The target is a BolA-like protein from an unclassified Coemansia fungus. Its site spans helix residues, the edge of a strand and adjoining loops.

Target sequence: MSSLPDDIKLKAEAEFPGCQVFLDDISGGCGAMYRVTLVWDGFEGMNRLKKHQRVNAAFKAEIAKMHAFEQKTFTKAQYEEELAKTATNPEETQ

Starting binder: SLEGLSEEAREVLKYFRQLIIEKREKMKGKSKKKRKIFEKKVAEMEEAMEKLIEEDRAGDKKKLIEIDKLLKLEQEIMFLLN

The two are predicted to dock like this:
């Protein structure tokens, strides 16, 4: 039996070929609550709603096993901009 | 009304209006506690949709905050129905 984190990573590779995936456990130790960050240039040209829907569709089976799911989606350029913003302003911006 | 809104705002509002109708129907079979939580989230969604309309018409980039809020609320409702 594969673990839920492993299943998420495998699904990310299958559905978003060439993506970078970062997985955060947001449960405080209770399990089954994850944030998935995807960096993938296939998101180019998609608006916020389309990216949200694509990610939910891709991880449908995995989300069904969770208690909470959060997603963050970026192209590579957007992710580099996000990292630069965080480095110059260490206080979190929303 | 959706008249005079950007294409993105129209798409979001159409999606969430339909989503509320669909999910409310599915909540009829759930506990009173879950239905109460659901209606609270719907109220938050409706408030965000009103702000989205105002901000989009004003050309205010704060509209993106409301879109992100709506997307987060949908995710929470998904787990309420699980």
């Amino acid at each position: 039996m594969s673990s839920l984190p492993d299943d998420i990573k495998l699904k990310a590779e299958a559905e978003f070929p060439g993506c970078q995936v970062f997985l955060d456990d947001i449960s405080g130790g209770c399990g089954a609550m994850y944030r998935v960050t995807l960096v993938w240039d296939g998101f180019e040209g998609m608006n916020r709603l389309k990216k949200h829907q694509r990610v939910n569709a891709a991880f449908k089976a995995e989300i069904a096993k969770m208690h909470a799911f959060e997603q963050k989606t970026f192209t590579k350029a957007q992710y580099e901009e996000e990292l630069a913003k965080t480095a110059t302003n260490p206080e979190e911006t929303q | 009304s959706l008249e005079g809104l950007s294409e993105e705002a129209r798409e979001v509002l159409k999606y969430f209006r339909q989503l509320i109708i669909e999910k409310r129907e599915k909540m009829k079979g759930k506990s009173k506690k879950k239905r109460k939580i659901f209606e609270k989230k719907v109220a938050e969604m409706e408030e965000a949709m009103e702000k989205l309309i105002e901000e989009d018409r004003a050309g205010d980039k704060k509209k993106l905050i409301e879109i992100d809020k709506l997307l987060k609320l949908e995710q929470e409702i998904m787990f309420l129905l699980n």

All structures and binding effects here are predicted by computation, and none has been measured. Changes always refer to the binder, and each mutant is built on and compared with the baseline, the best design so far.

## Mutant 1: E11K/V12L/F79R

In the binder's first helix, E11 hydrogen-bonds to target N47, forms a salt bridge with target K50 and, like V12, touches target L49. In the third helix, F79 covers target I63 and M66 through F69. Predicted affinity is far lower, with no reliable binding geometry. Reversing a paired charge and putting arginine on a largely nonpolar patch are both plausible causes.

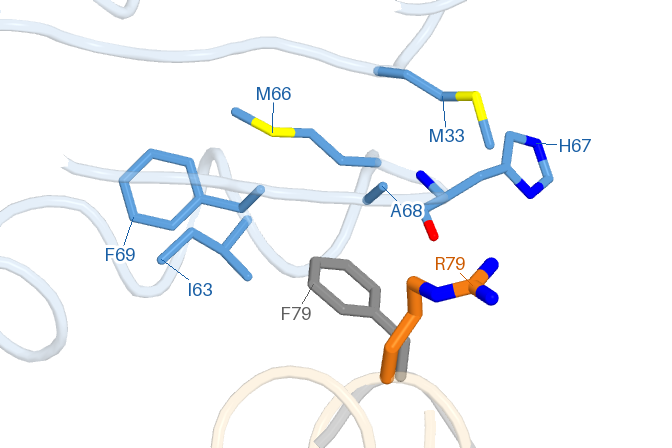
F79R overlaid on the baseline pose near target I63 and M66 through F69, with the old side chain gray, the new one orange and target residues blue. Each close-up shows one of several predicted models, with close polar atoms joined by dashes; the text goes by what most predictions agree on, which may be fewer bonds.

## Mutant 2: E11H

This change replaces only the glutamate that meets target N47, L49 and K50. Predicted binding is essentially unchanged. H11 merely grazes target L49, while binder D68 adds contact with target R48. The lost salt bridge and hydrogen bond appear dispensable.

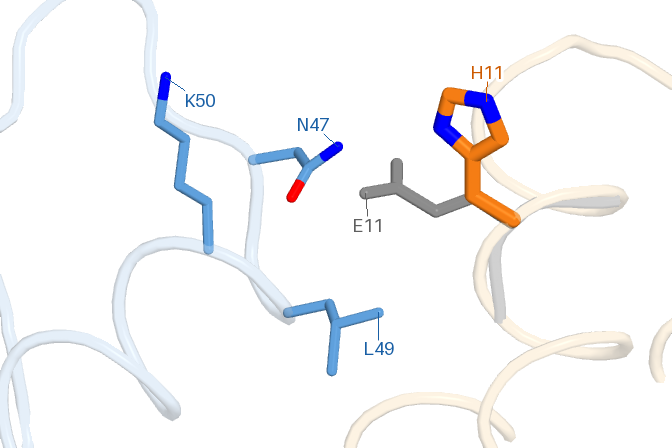
E11H beside target N47, L49 and K50.

## Mutant 3: L64Q/M78T

In the third helix, L64 rests against target R48, and M78 brushes target N56 and I63. The mutant is a poorer predicted binder. Q64 hydrogen-bonds to target R48, but T78 makes no lasting contact. The new bond may not repay the loss of nonpolar surface.

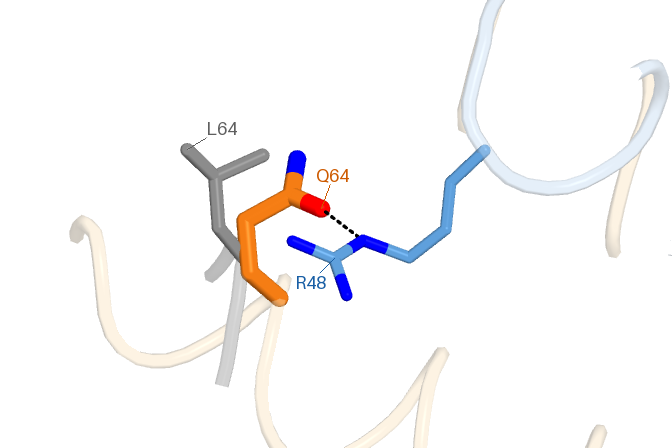
L64Q beside target R48.

## Mutant 4: L71D/N82F

L71 nestles among target R48, L49 and H52, while the terminal N82 lightly contacts target I63, A64 and M66. The pair is computed to be strongly unfavorable, and the binder's placement becomes uncertain. Burying a carboxylate in place of leucine is probably costly, though F82 may contribute.

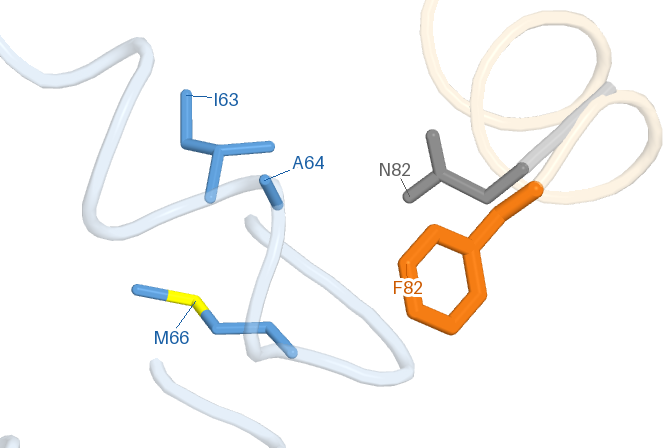
N82F overlaid on the baseline pose near target I63, A64 and M66.

## Mutant 5: E11K/D68Y

E11 and D68 form salt bridges with target K50 and R48, respectively. This mutant is predicted to bind far more weakly, without a dependable docked structure. Both charge pairs are removed, and K11 may also be repelled by this positive stretch of the target.

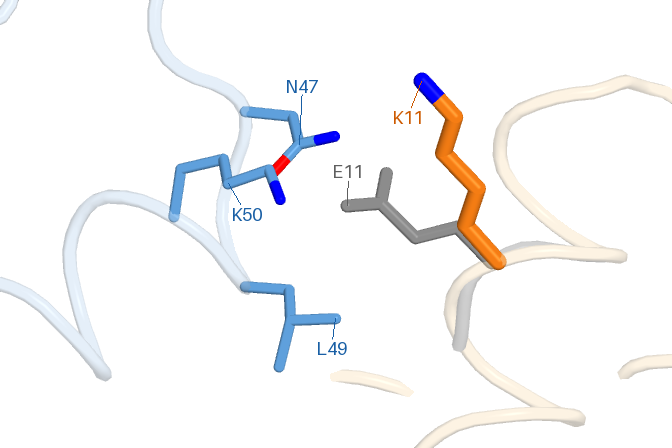
E11K overlaid on the baseline pose near target N47, L49 and K50.

## Mutant 6: E8P/F79Y

E8 skims target N47 and R48, and F79 lies across the patch around target H67. These changes are expected to hurt greatly, and no convincing complex emerges. Proline could distort the first helix, or the tyrosine hydroxyl could fit poorly against the target.

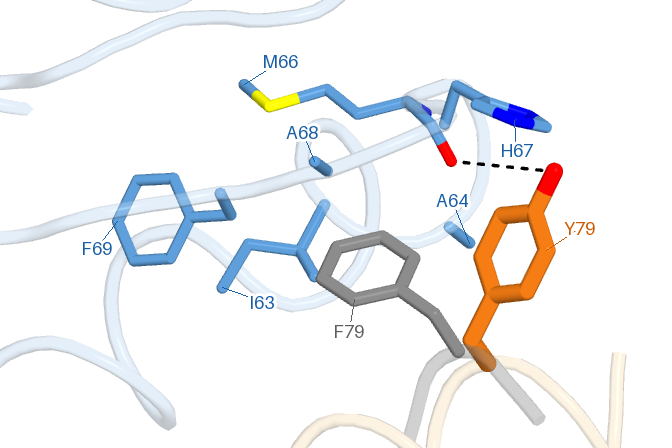
F79Y near target I63, A64 and M66 through F69.

## Mutant 7: E11M/L71I

E11 meets target N47, L49 and K50, and L71 touches target R48, L49 and H52. The result is a much poorer predicted binder. M11 only leans on target K50. I71 loses target L49, which binder F16 now contacts. Since E11H is tolerated, suspicion falls on isoleucine's branching near the backbone, though neither change is tested alone.

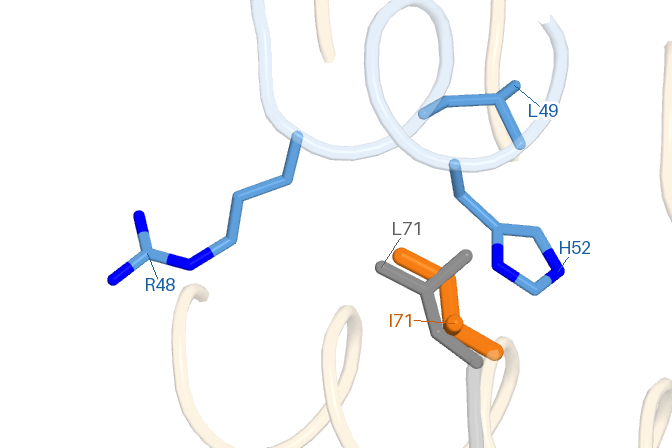
L71I among target R48, L49 and H52.

## Mutant 8: L64Y/E74D

L64 lies against target R48, and E74 hydrogen-bonds to target H52. Predicted affinity is higher, and this mutant becomes the baseline. Y64 keeps the contact with target R48, while D74 both hydrogen-bonds to and presses against target H52. An aromatic ring suits arginine's flat charged group, and the shorter acid may fit more snugly. Either could explain the gain.

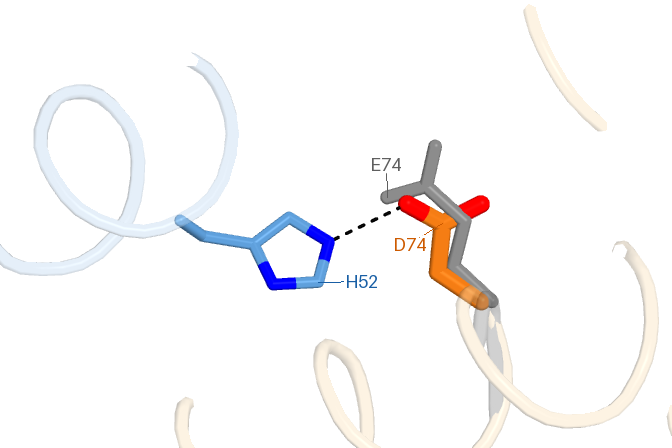
E74D beside target H52.

## Mutant 9: Y15W

Y15, in the first helix, sits against target L49. Tryptophan is computed to be about neutral, so tyrosine stays. The larger ring reaches target H52 and Q53 as well, but a wider footprint alone does not seem to help.

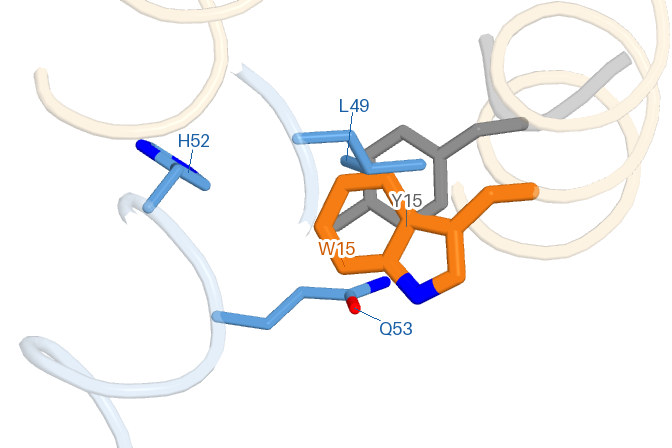
Y15W near target L49, H52 and Q53.

## Mutant 10: Q75N

Q75 hydrogen-bonds to target N56 and touches target F69. The mutant is predicted to bind more tightly and is carried forward. N75 keeps the hydrogen bond but leaves target F69, and binder M78 settles against target I63. The shorter amide may let the helix sit closer while having less flexibility to lose on binding.

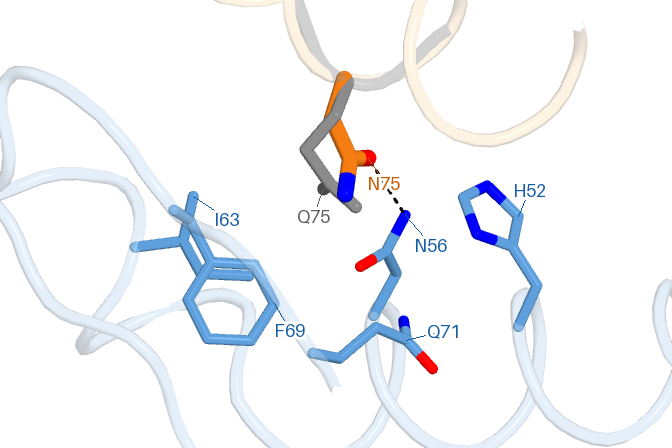
Q75N near target H52, N56, I63, F69 and Q71.

## Mutant 11: I67R/D74E/F79L

I67 contacts target R48, D74 bonds to target H52, and F79 spans target I63 and M66 through F69. Together the changes are computed to be highly unfavorable. E74 retains its hydrogen bond, and L79 loses target M66 and F69. R67 lies against target R48, which binder E8 and Y64 no longer contact. Placing like charges together may disrupt that cluster.

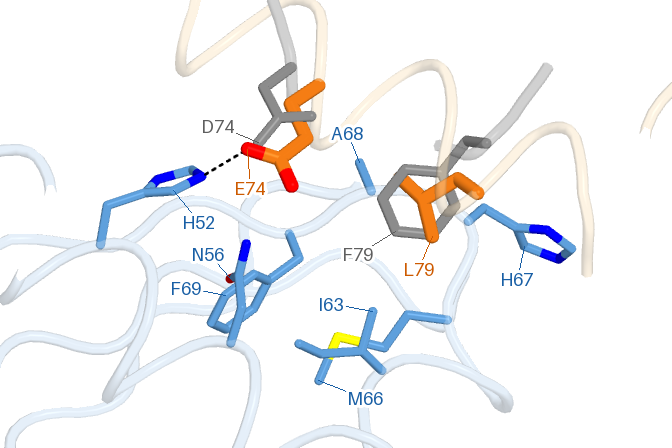
F79L and D74E near target H52, N56, I63 and M66 through F69.

## Mutant 12: F79G

Glycine removes the ring that covers target I63 and M66 through F69. Predicted affinity stays about level, and the baseline stands. G79 hardly reaches target M66 and H67, but binder N82 now hydrogen-bonds to the backbone of target I63 and M66 and touches target A64. These contacts may offset the missing ring.

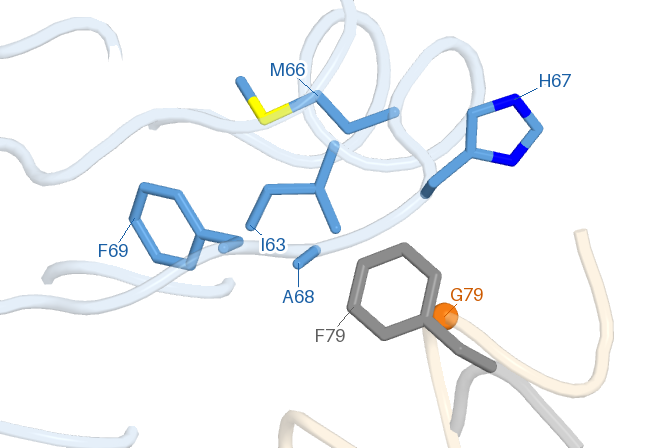
F79G near target I63 and M66 through F69.

## Mutant 13: L71Q/N75D

L71 sits among target R48, L49 and H52, and N75 bonds to target N56. Binding is predicted to be much weaker, with no trustworthy arrangement of the chains. Glutamine makes a nonpolar contact polar, and aspartate cannot donate a hydrogen bond as asparagine can. Both may matter.

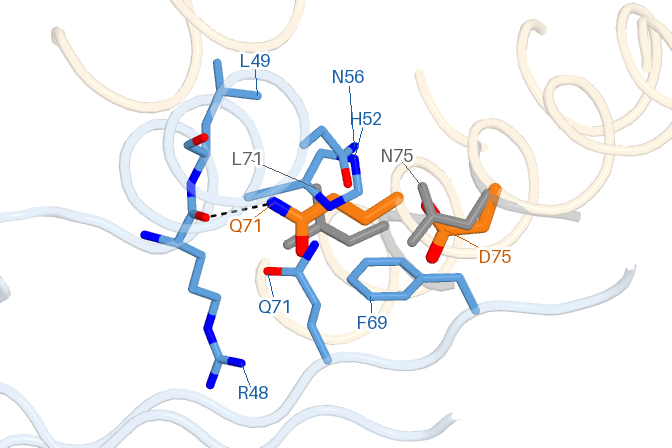
L71Q and N75D near target R48, L49, H52, N56, F69 and Q71.

## Mutant 14: E11V/F79Y

E11 pairs with target K50, and F79 rests on the patch around target H67. The combination is expected to hurt badly, leaving the binding geometry unresolved. F79Y also appears in mutant 6, suggesting a misplaced hydroxyl, but valine's poor fit to helices could also contribute.

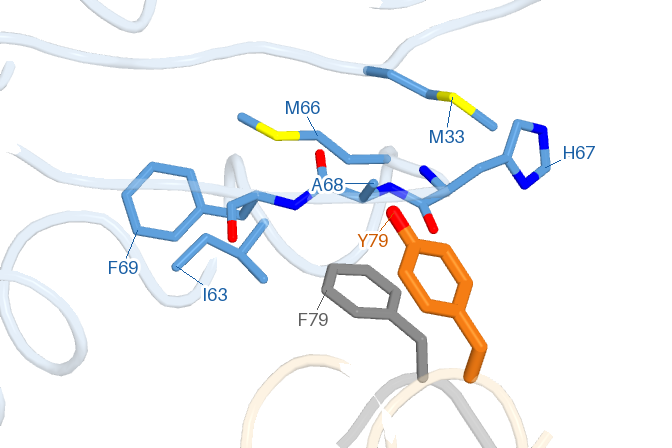
F79Y overlaid on the baseline pose near target I63 and M66 through F69.

## Mutant 15: D68A/L71R/K72Y

D68 forms a salt bridge with target R48, L71 lies against target R48, L49 and H52, and K72 just reaches target E70. Predicted affinity drops sharply, and the complex cannot be modelled reliably. Removing an acid while adding arginine beside target R48 probably creates repulsion.

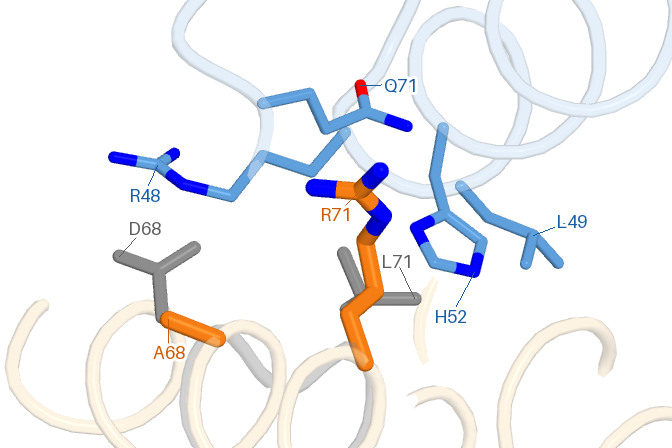
L71R and D68A overlaid on the baseline pose near target R48, L49, H52 and Q71.

## Mutant 16: G29A/K51N/F79I

G29, in the first helix, and K51, in the second, make no persistent target contact. F79 covers target I63 and M66 through F69. This mutant is a better predicted binder and becomes the baseline. I79 touches target M66, H67 and A68, while binder N82 gains hydrogen bonds to the backbone of target I63 and A64. As with glycine, a smaller residue may let the tail approach. A29 and N51 stay off the interface but could help through the fold, so the credit cannot be assigned.

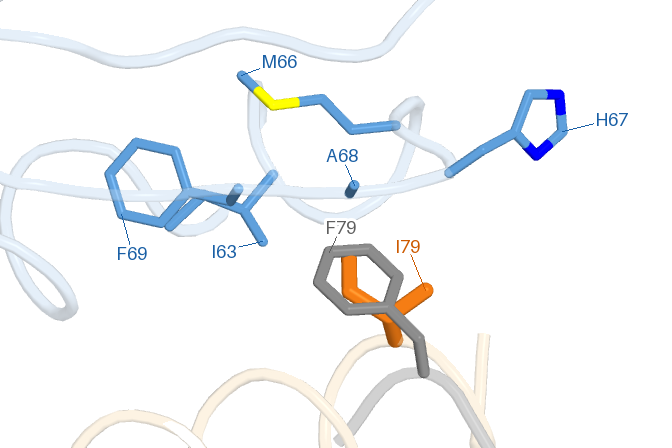
F79I near target I63 and M66 through F69.

## Mutant 17: E8Q/Y15I/D74Y

In this baseline, E8 touches target N47 and hydrogen-bonds to the backbone of target R48. Y15 contacts target L49 and Q53, and D74 bonds to target H52. The changes are computed to be very unfavorable, and no credible binding mode remains. Isoleucine may lack the ring's reach, and tyrosine may crowd target H52.

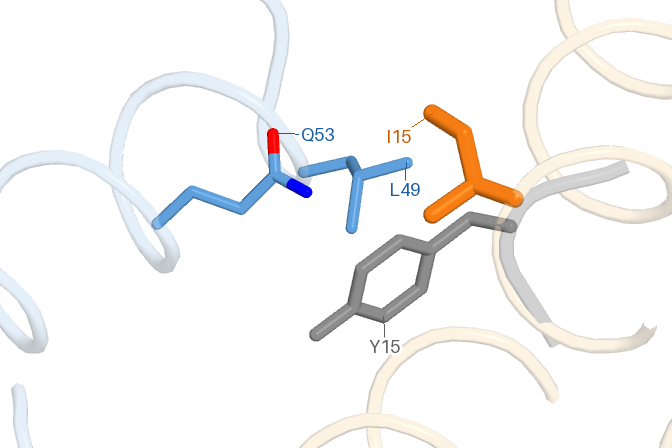
Y15I overlaid on the baseline pose near target L49 and Q53.

## The final design

The best design is mutant 16, which carries G29A/K51N/L64Y/E74D/Q75N/F79I. It is a far better predicted binder than the start, and its interface is modelled with confidence.

Final binder: SLEGLSEEAREVLKYFRQLIIEKREKMKAKSKKKRKIFEKKVAEMEEAMENLIEEDRAGDKKKYIEIDKLLKLDNEIMILLN

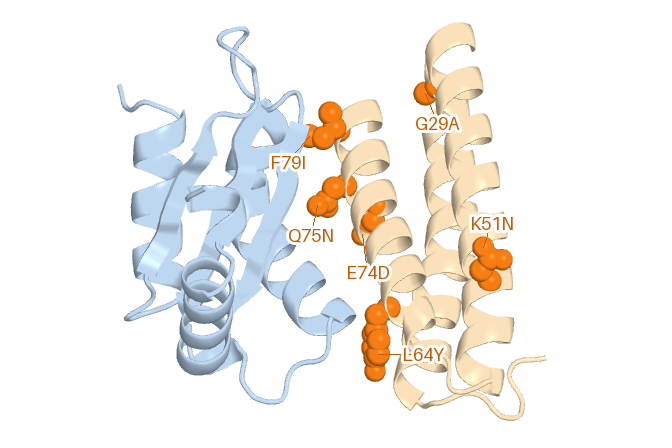
The final complex, with the target pale blue, the binder pale orange and side chains that differ from the start as orange spheres.

## What the target wants

The predictions favor surrounding target R48 with binder Y64, nonpolar I67 and L71, and acidic E8 and D68, while V12 and an aromatic residue at 15 cover target L49. Leucine looks important at 71: every mutant replacing it is a much poorer predicted binder, although each carries other changes. Position 11 tolerates histidine in place of glutamate.

Along the third helix, the predictions favor short hydrogen-bonding side chains, with D74 facing target H52 and N75 facing target N56. Beyond them, M78 and I79 supply nonpolar contact, and N82 bonds to the backbone of target I63, A64 and M66. Position 79 does not need a ring.

The features to avoid, all inferred from combined changes, are positive charge near target R48 and K50, loss of the acid at 68, polar residues at 71, and tyrosine or arginine at 79.